User: The target is a lipoyl-binding domain-containing protein from Moraxella catarrhalis, possibly one domain of a longer chain: MAEIKAPVFPESVQDGTIVEWHVAEGEAVSRDQLLAEVETDKVVLEIVAPDDGVITSIVKNVDDTVLSAEVVAIFEAGASASAGEAPSKDGELSKDEADKGTTIDPASVAAPVQPITHF
The starting binder is a nanobody: QVQLQESGGGLVQAGGSLRLSCAASGRLFRLMTMGWYRQAPGKERELVATIDSDGDDDYADSVRGRFTIARDNAKNTVYLQMNSLNPEDTAVYYCNAKLLYYPTGYVREYWGQGTQVTVSS

Computed backbone of the complex, before any changes:
Amino acid sequence: MAEIKAPVFPESVQDGTIVEWHVAEGEAVSRDQLLAEVETDKVVLEIVAPDDGVITSIVKNVDDTVLSAEVVAIFEAGASASAGEAPSKDGELSKDEADKGTTIDPASVAAPVQPITHF
Amino acid sequence: QVQLQESGGGLVQAGGSLRLSCAASGRLFRLMTMGWYRQAPGKERELVATIDSDGDDDYADSVRGRFTIARDNAKNTVYLQMNSLNPEDTAVYYCNAKLLYYPTGYVREYWGQGTQVTVSS
């Protein structure tokens, strides 16, 4: 469980009022998705999802007062939602020094602009 | 989502007056910078007047002294009073709203569909 917080307010702003929620409890959200809007004296504050996940509880509702960095909702972040879905084998780029048999060929032209050495 | 609806356009004789209105939806009207733009046939859309959330107004030089922008936050409405109209004021007039978001500084912009003003000589 993680906390969704209001942003840190500018120094001239002490509080705000939630005017709209764009998502409901139980709804899946994406990183940086706009979740709610907060009216203040001069600007609208954005409340966005910090990561992919599911909203489990809305702590501050429409018309509630919100303070700087206050918790407004609880969400369950996707634990395996790391950005790397690419099952890369490793950035090994070295040719094959493992064979050590022909180790010492200093291939100058192989200044190796060929990332596609294996199909 | 904010929707803007203009009204008050029409045909008027040179030297006459019109008052345009723009009704906005939503709760955030008092934080919006409201504006009027116009576009005459074959010309680019140009700014006519703006009024910010503090009520500070500003005008294009071509309309200063003849046009007045005002807002009524209780009615979610911005007005453009146009006096001493001349044929060069003929255009489609568009309502515009800008809303500043924090912390990104993103400005969300909304446009109405426009209202025709025609000034005959």
């Amino acid at each position: 469980m993680a906390e969704i917080k209001a942003p840190v307010f500018p120094e001239s702003v002490q509080d705000g009022t939630i005017v709209e929620w764009h998502v409901a409890e139980g709804e899946a959200v994406s990183r940086d998705q706009l979740l709610a809007e907060v009216e203040t004296d001069k600007v609208v504050l954005e409340i966005v999802a910090p990561d992919d996940g599911v909203i489990t509880s809305i702590v501050k509702n429409v018309d509630d007062t919100v303070l700087s960095a206050e918790v407004v909702a609880i969400f369950e972040a996707g634990a395996s939602a790391s950005a790397g879905e690419a099952p890369s084998k490793d950035g090994e780029l070295s040719k094959d020094e493992a064979d050590k048999g022909t180790t010492i060929d200093p291939a100058s032209v192989a200044a190796p602009v060929q990332p596609i050495t294996h199909f | 989502q904010v929707q803007l609806q203009e009204s008050g356009g029409g045909l008027v004789q040179a030297g006459g007056s019109l008052r345009l209105s723009c009704a906005a939806s939503g709760r955030l009207f008092r934080l919006m910078t409201m504006g009027w733009y116009r576009q005459a046939p074959g010309k680019e859309r140009e700014l006519v007047a703006t009024i910010d959330s503090d009520g500070d107004d500003d005008y294009a030089d071509s309309v200063r002294g003849r046009f007045t922008i005002a807002r009524d936050n209780a009615k979610n409405t911005v007005y453009l009073q146009m006096n001493s109209l001349n044929p060069e004021d003929t255009a489609v007039y568009y309502c515009n709203a800008k809303l500043l978001y924090y912390p990104t500084g993103y400005v969300r912009e909304y446009w109405g569909q426009g209202t025709q003003v025609t000034v005959s000589s």
Which part of the target does it sit on, and what does the surface there look like?

Model: It covers a mostly beta-strand face with a few neighbouring loops. Two kinds of chemistry alternate there. Val19, Val43, Val44, Leu45 and Pro10 of the target are greasy, while Glu37, Glu39, Glu46 and Asp63 carry negative charge. Lys42 is a lone positive charge among the residues contacted. Nothing here has been tested in a laboratory: the structures are computed, and so is every verdict on binding.

User: And which binder residues meet that surface at the start?

Model: Mainly CDR1 and CDR3. In CDR1, Arg27, Leu28, Arg30 and Leu31 lie against the target. In CDR3, Leu99, Leu100, Tyr101, Tyr102 and Thr104 do. CDR2 adds Asp54, which pairs with the target's Lys42. Each candidate below is compared with the template, meaning the running best, and replaces it only if it comes out ahead.

User: Start with R30K in CDR1. What does the arginine do beforehand?

Model: Arg30 forms a salt bridge with the target's Glu39, and its side chain also hydrogen-bonds to the backbone of Thr40 and Asp41. The candidate comes out level with the template in the prediction, so the template stays. Lys30 keeps the salt bridge but not the backbone hydrogen bonds. The binder also settles a little differently, and Arg27 now pairs with Glu39 too. Probably the retained positive charge is what matters most here.

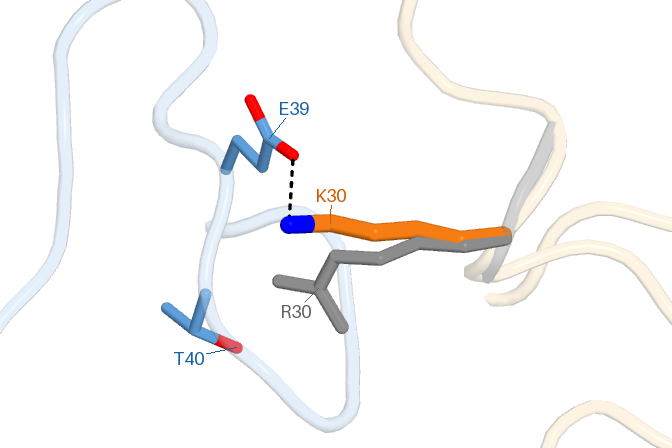
R30K, with the old side chain in gray, the new one in orange and the target's Glu39 and Thr40 in blue; the old binder is laid onto the new pose. Only one of the repeated predictions is pictured each time, with dashes for its possible hydrogen bonds; a bond that most other predictions lack is treated as absent in the text.

User: Next is L28A, also in CDR1. What is Leu28 touching?

Model: It rests against Val19, Glu39 and Val44 of the target. In the prediction this candidate comes out far behind, and the template is kept. The model gives no reliable placement for the variant, so its contacts can't be read. A likely reason is that alanine offers too little greasy surface to cover the two valines.

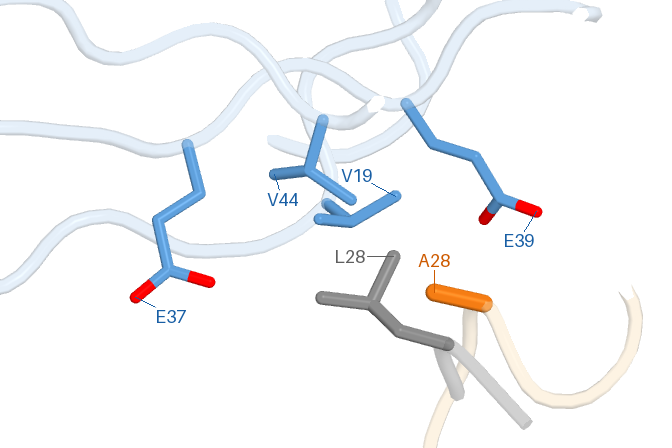
L28A beside the target's Val19, Glu37, Glu39 and Val44.

User: Then Y102N, in CDR3. What is at stake there?

Model: The ring of Tyr102 covers Pro10, Val43 and Leu45 of the target, and the residue's own backbone hydrogen-bonds to the backbone of Val44 and Glu46. The substitution leaves the candidate far behind in the prediction, so the template doesn't change. Again the binding pose is too uncertain to compare contacts. The inference is that a small polar side chain is a poor replacement for an aromatic ring over a greasy patch.

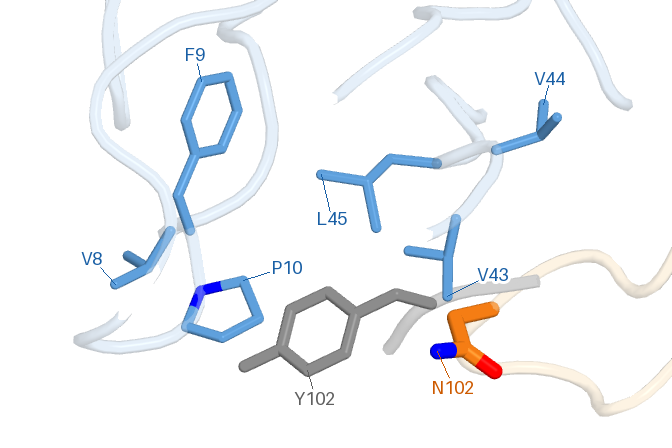
Y102N beside the target's Val8, Phe9, Pro10, Val43, Val44 and Leu45.

User: What about Y102A, at the same position on the same template?

Model: The starting contacts are the same, but this time the ring is replaced by a small nonpolar side chain. This candidate also comes out behind in the prediction, though by less than Y102N, and it is not carried forward. The model is unsure of its pose as well. Since asparagine and alanine both fall short, the shared loss of the ring is the likelier cause; asparagine's polarity may add to the cost.

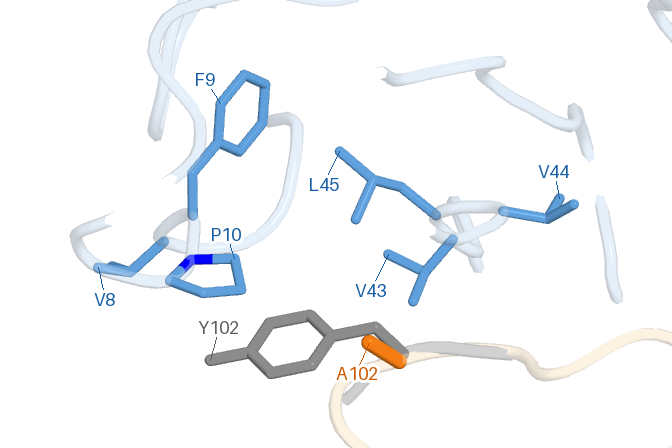
Y102A, laid onto the earlier design's pose, beside the target's Val8, Phe9, Pro10, Val43, Val44 and Leu45.

User: Y106R is further along CDR3. Does Tyr106 do anything at the interface?

Model: It has no steady contact with the target. With arginine there, the candidate comes out ahead in the prediction and becomes the new template. Arg106 forms a salt bridge with the target's Glu46. The binder shifts as well: Leu31 now reaches Val44, while Leu100 gives up its backbone hydrogen bond with Val44. The new pairing of opposite charges is a reasonable explanation, though the shift may contribute.

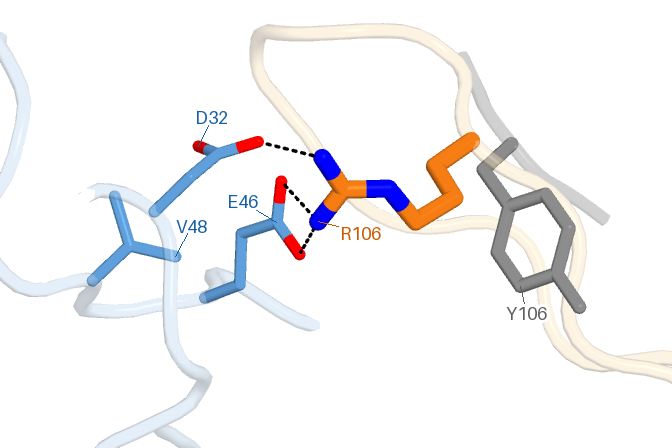
Y106R beside the target's Asp32, Glu46 and Val48.

User: With Arg106 in the template, L28M goes back to CDR1. What does Leu28 contact now?

Model: Val19, Glu39 and Val44 as before, plus Glu37. Methionine is also greasy and similar in size, yet the candidate comes out far behind in the prediction, and the template stands. Met28 keeps all those contacts except the one with Glu37. Elsewhere, Arg108 picks up a salt bridge with Glu37, and Pro103 loses its contact with Pro7. These changes are mixed and don't account for so large a drop.

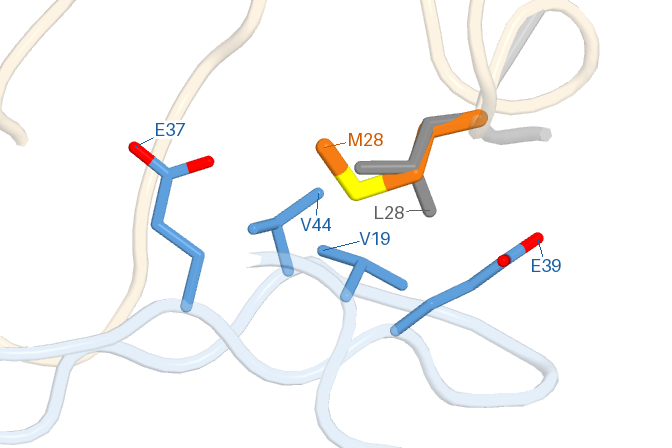
L28M beside the target's Val19, Glu37, Glu39 and Val44, with the old binder laid onto the new pose.

User: R27S is the next substitution. What is Arg27's role?

Model: It lies against the target's Val19 and forms a salt bridge with Asp63. The serine candidate comes out far behind in the prediction, leaving the template as it is. Ser27 only grazes Val19 and Glu39, and the salt bridge is gone. Serine is short and uncharged, so the loss of the charge pairing is a plausible reason.

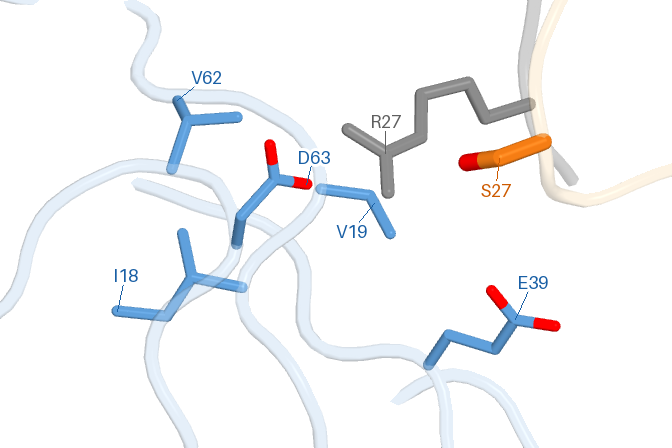
R27S beside the target's Ile18, Val19, Glu39, Val62 and Asp63.

User: Now CDR2, with D57T. Is Asp57 part of the interface?

Model: No, it has no steady contact with the target. In the prediction the candidate comes out neither ahead nor behind, so the template remains. Thr57 makes no steady contact either, although the modelled pose moves somewhat. A position this detached from the target would be expected to have little direct influence.

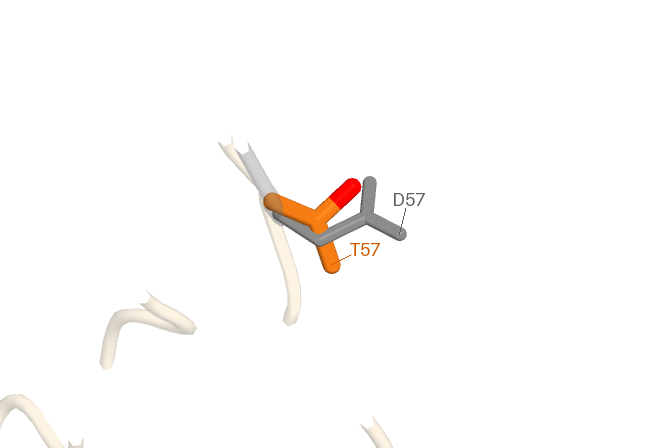
D57T, with the old binder laid onto the new pose and no target residue close enough to be drawn.

User: Back to position 27 with R27L. Could a greasy side chain do well beside Val19?

Model: That is the question it poses, since Arg27 offers both contact with Val19 and a salt bridge with Asp63. The candidate comes out behind in the prediction and is set aside. Leu27 has only a light touch on Val19, and the binder sits differently. Greasiness alone apparently doesn't make up for the missing charge.

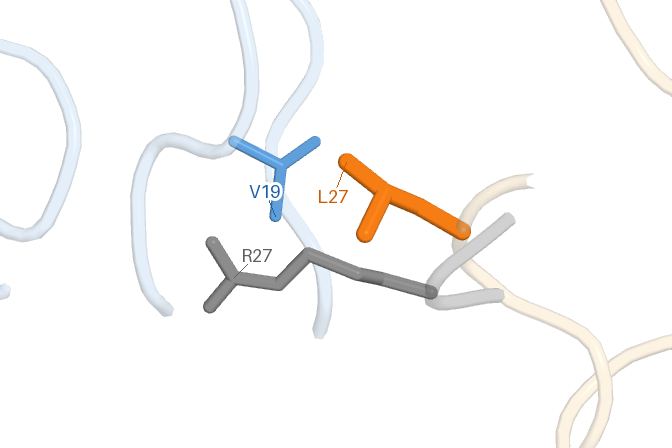
R27L beside the target's Val19, with the old binder laid onto the new pose.

User: And R27Q, which keeps a fairly long side chain but drops the charge?

Model: It is a useful comparison, because the template's arginine has both length and charge. This one, too, comes out behind in the prediction, and the template is unchanged. Gln27 still rests against Val19 but has no salt bridge with Asp63. Keeping the valine contact is therefore not enough, which strengthens the inference that the positive charge counts.

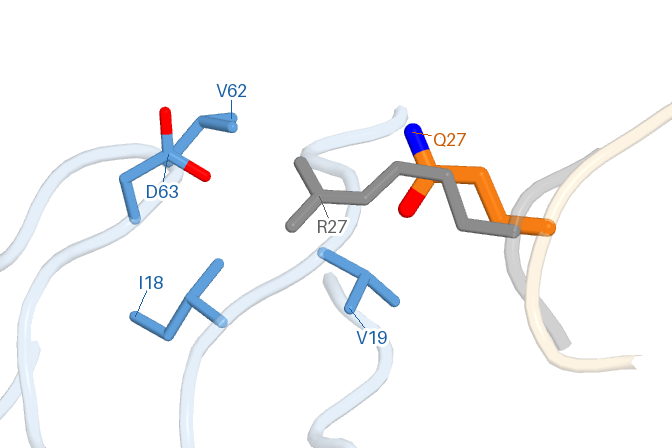
R27Q beside the target's Ile18, Val19, Val62 and Asp63.

User: R106P revisits CDR3. What does it put at risk?

Model: The salt bridge between Arg106 and the target's Glu46. The candidate comes out far behind in the prediction, so arginine stays in the template. Pro106 has no steady contact with the target. Leu100 does regain its contact with Val43 and its backbone hydrogen bond with Val44, but that doesn't rescue the candidate. Losing the charge is the simplest explanation; proline's rigidity may also matter.

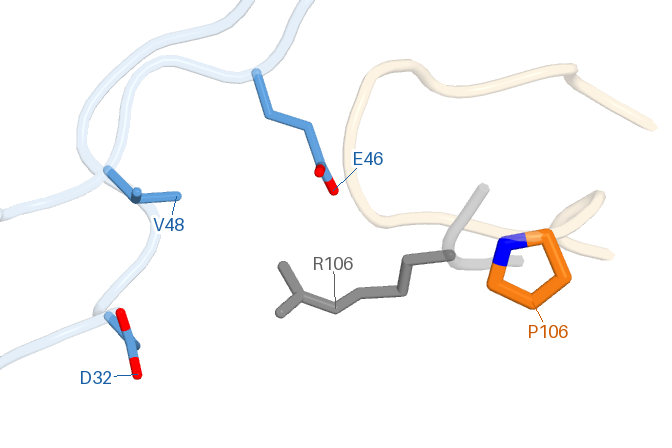
R106P beside the target's Asp32, Glu46 and Val48.

User: Two residues along, R108Y. What does Arg108 contribute?

Model: Seemingly little: it just brushes the target's Leu34. Even so, the tyrosine candidate comes out behind in the prediction, and the template holds. Tyr108 makes slight contact with Glu46 in a shifted pose. Perhaps a positive charge helps near so many acidic residues even without a firm contact, but the contacts alone don't show it.

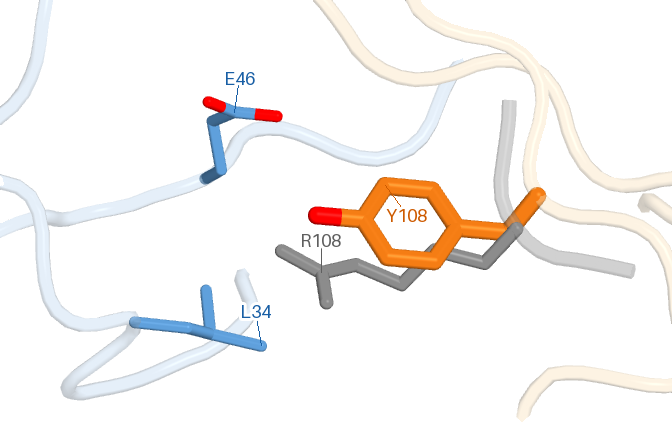
R108Y beside the target's Leu34 and Glu46.

User: R108E reverses the charge at that position. How does it fare?

Model: The starting point is the same light touch on Leu34. Reversing the charge puts the candidate behind in the prediction, and it isn't adopted. Glu108 has no steady contact with the target. A negative side chain near the target's own glutamates would be expected to be unfavourable, which agrees with the idea that positive charge suits this spot.

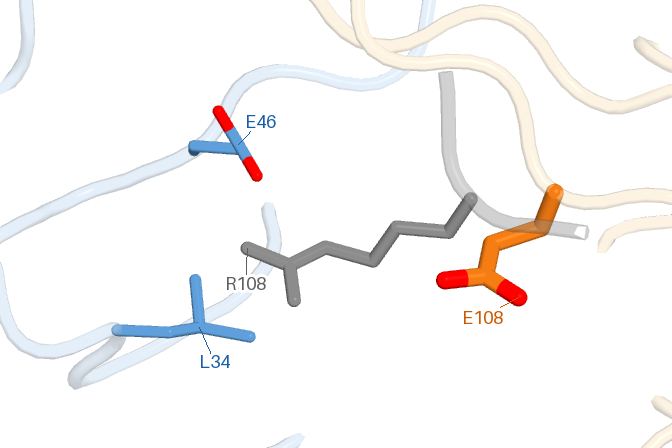
R108E beside the target's Leu34 and Glu46.

User: L31F is in CDR1. What does Leu31 touch in the current template?

Model: Lys42 and Val44 of the target. The phenylalanine candidate comes out ahead in the prediction and becomes the template, now carrying both Arg106 and Phe31. Phe31 lies against Glu39, Val43 and Val44, no longer against Lys42. The larger aromatic side chain probably covers the paired valines better.

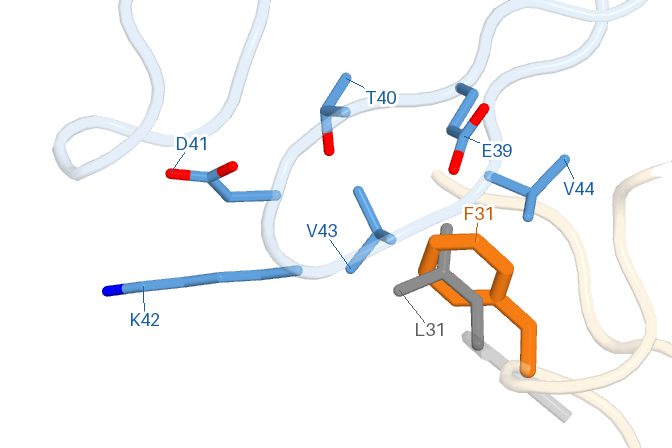
L31F beside the target's Glu39, Thr40, Asp41, Lys42, Val43 and Val44.

User: V107T sits between the two arginines of CDR3. Does Val107 face the target?

Model: It has no steady contact there. The candidate comes out even with the template in the prediction, so nothing is carried forward. Thr107 makes no steady contact either, which fits a side chain that takes no direct part in binding.

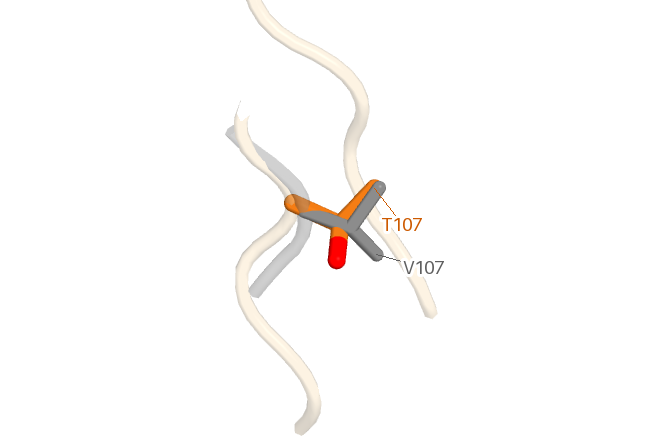
V107T, with no target residue close enough to be drawn.

User: And R27N, on the template with Phe31?

Model: Arg27 still has its contact with Val19 and its salt bridge with Asp63. The asparagine candidate comes out behind in the prediction, and the template keeps its arginine. Asn27 touches Val19 and Glu39 only lightly, in a shifted pose. Like serine, leucine and glutamine, it lacks the charge to pair with Asp63.

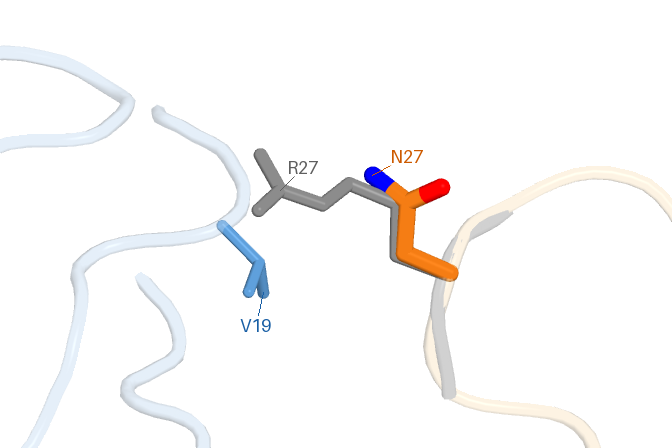
R27N beside the target's Val19, with the old binder laid onto the new pose.

User: Which design is the overall best, then?

Model: The one carrying Y106R/L31F: QVQLQESGGGLVQAGGSLRLSCAASGRLFRFMTMGWYRQAPGKERELVATIDSDGDDDYADSVRGRFTIARDNAKNTVYLQMNSLNPEDTAVYYCNAKLLYYPTGRVREYWGQGTQVTVSS
It comes out far ahead of the starting nanobody in the prediction, though the model is only moderately confident in the interface. Arg106 and Arg108 both pair with the target's Glu46 in this pose, and Arg27 pairs with Asp63. Whether it really binds is unknown.

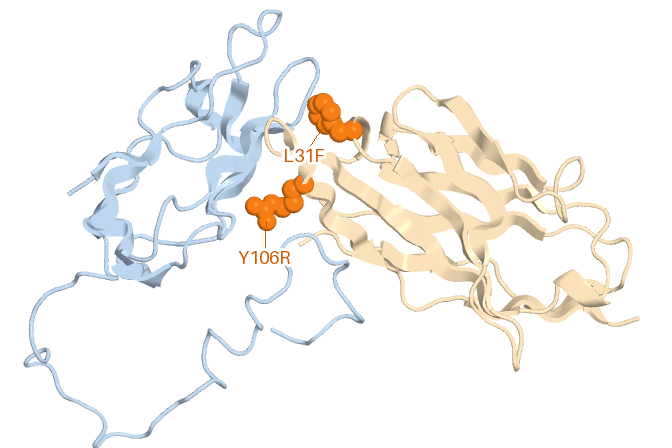
The whole final complex, with the target in pale blue, the binder in pale orange and the side chains that differ from the start as orange spheres.

User: What does this target want from a binder?

Model: The predictions favor positive charge set around a greasy core. Position 27 wants arginine: four uncharged replacements all fall behind, even the one that keeps touching Val19. Position 30 accepts arginine or lysine, both of which pair with Glu39. Position 106 favors arginine, facing Glu46, over tyrosine or proline. Position 108 also favors arginine over tyrosine or glutamate, though its contacts explain less.

For the greasy core, position 102 needs its aromatic ring over Pro10, Val43 and Leu45, and position 31 does better with phenylalanine than leucine against Val43 and Val44. Position 28 should stay leucine; alanine and even methionine fall far behind, the latter for reasons the contacts don't reveal. Leu99, Tyr101, Pro103 and Thr104 also touch the target in the final model, but no substitution tests them.

What to avoid is removing positive charge opposite the acidic residues, adding negative charge at position 108, or trimming the side chains that cover the valines. Positions 57 and 107, away from the target, look tolerant of the single change tried at each.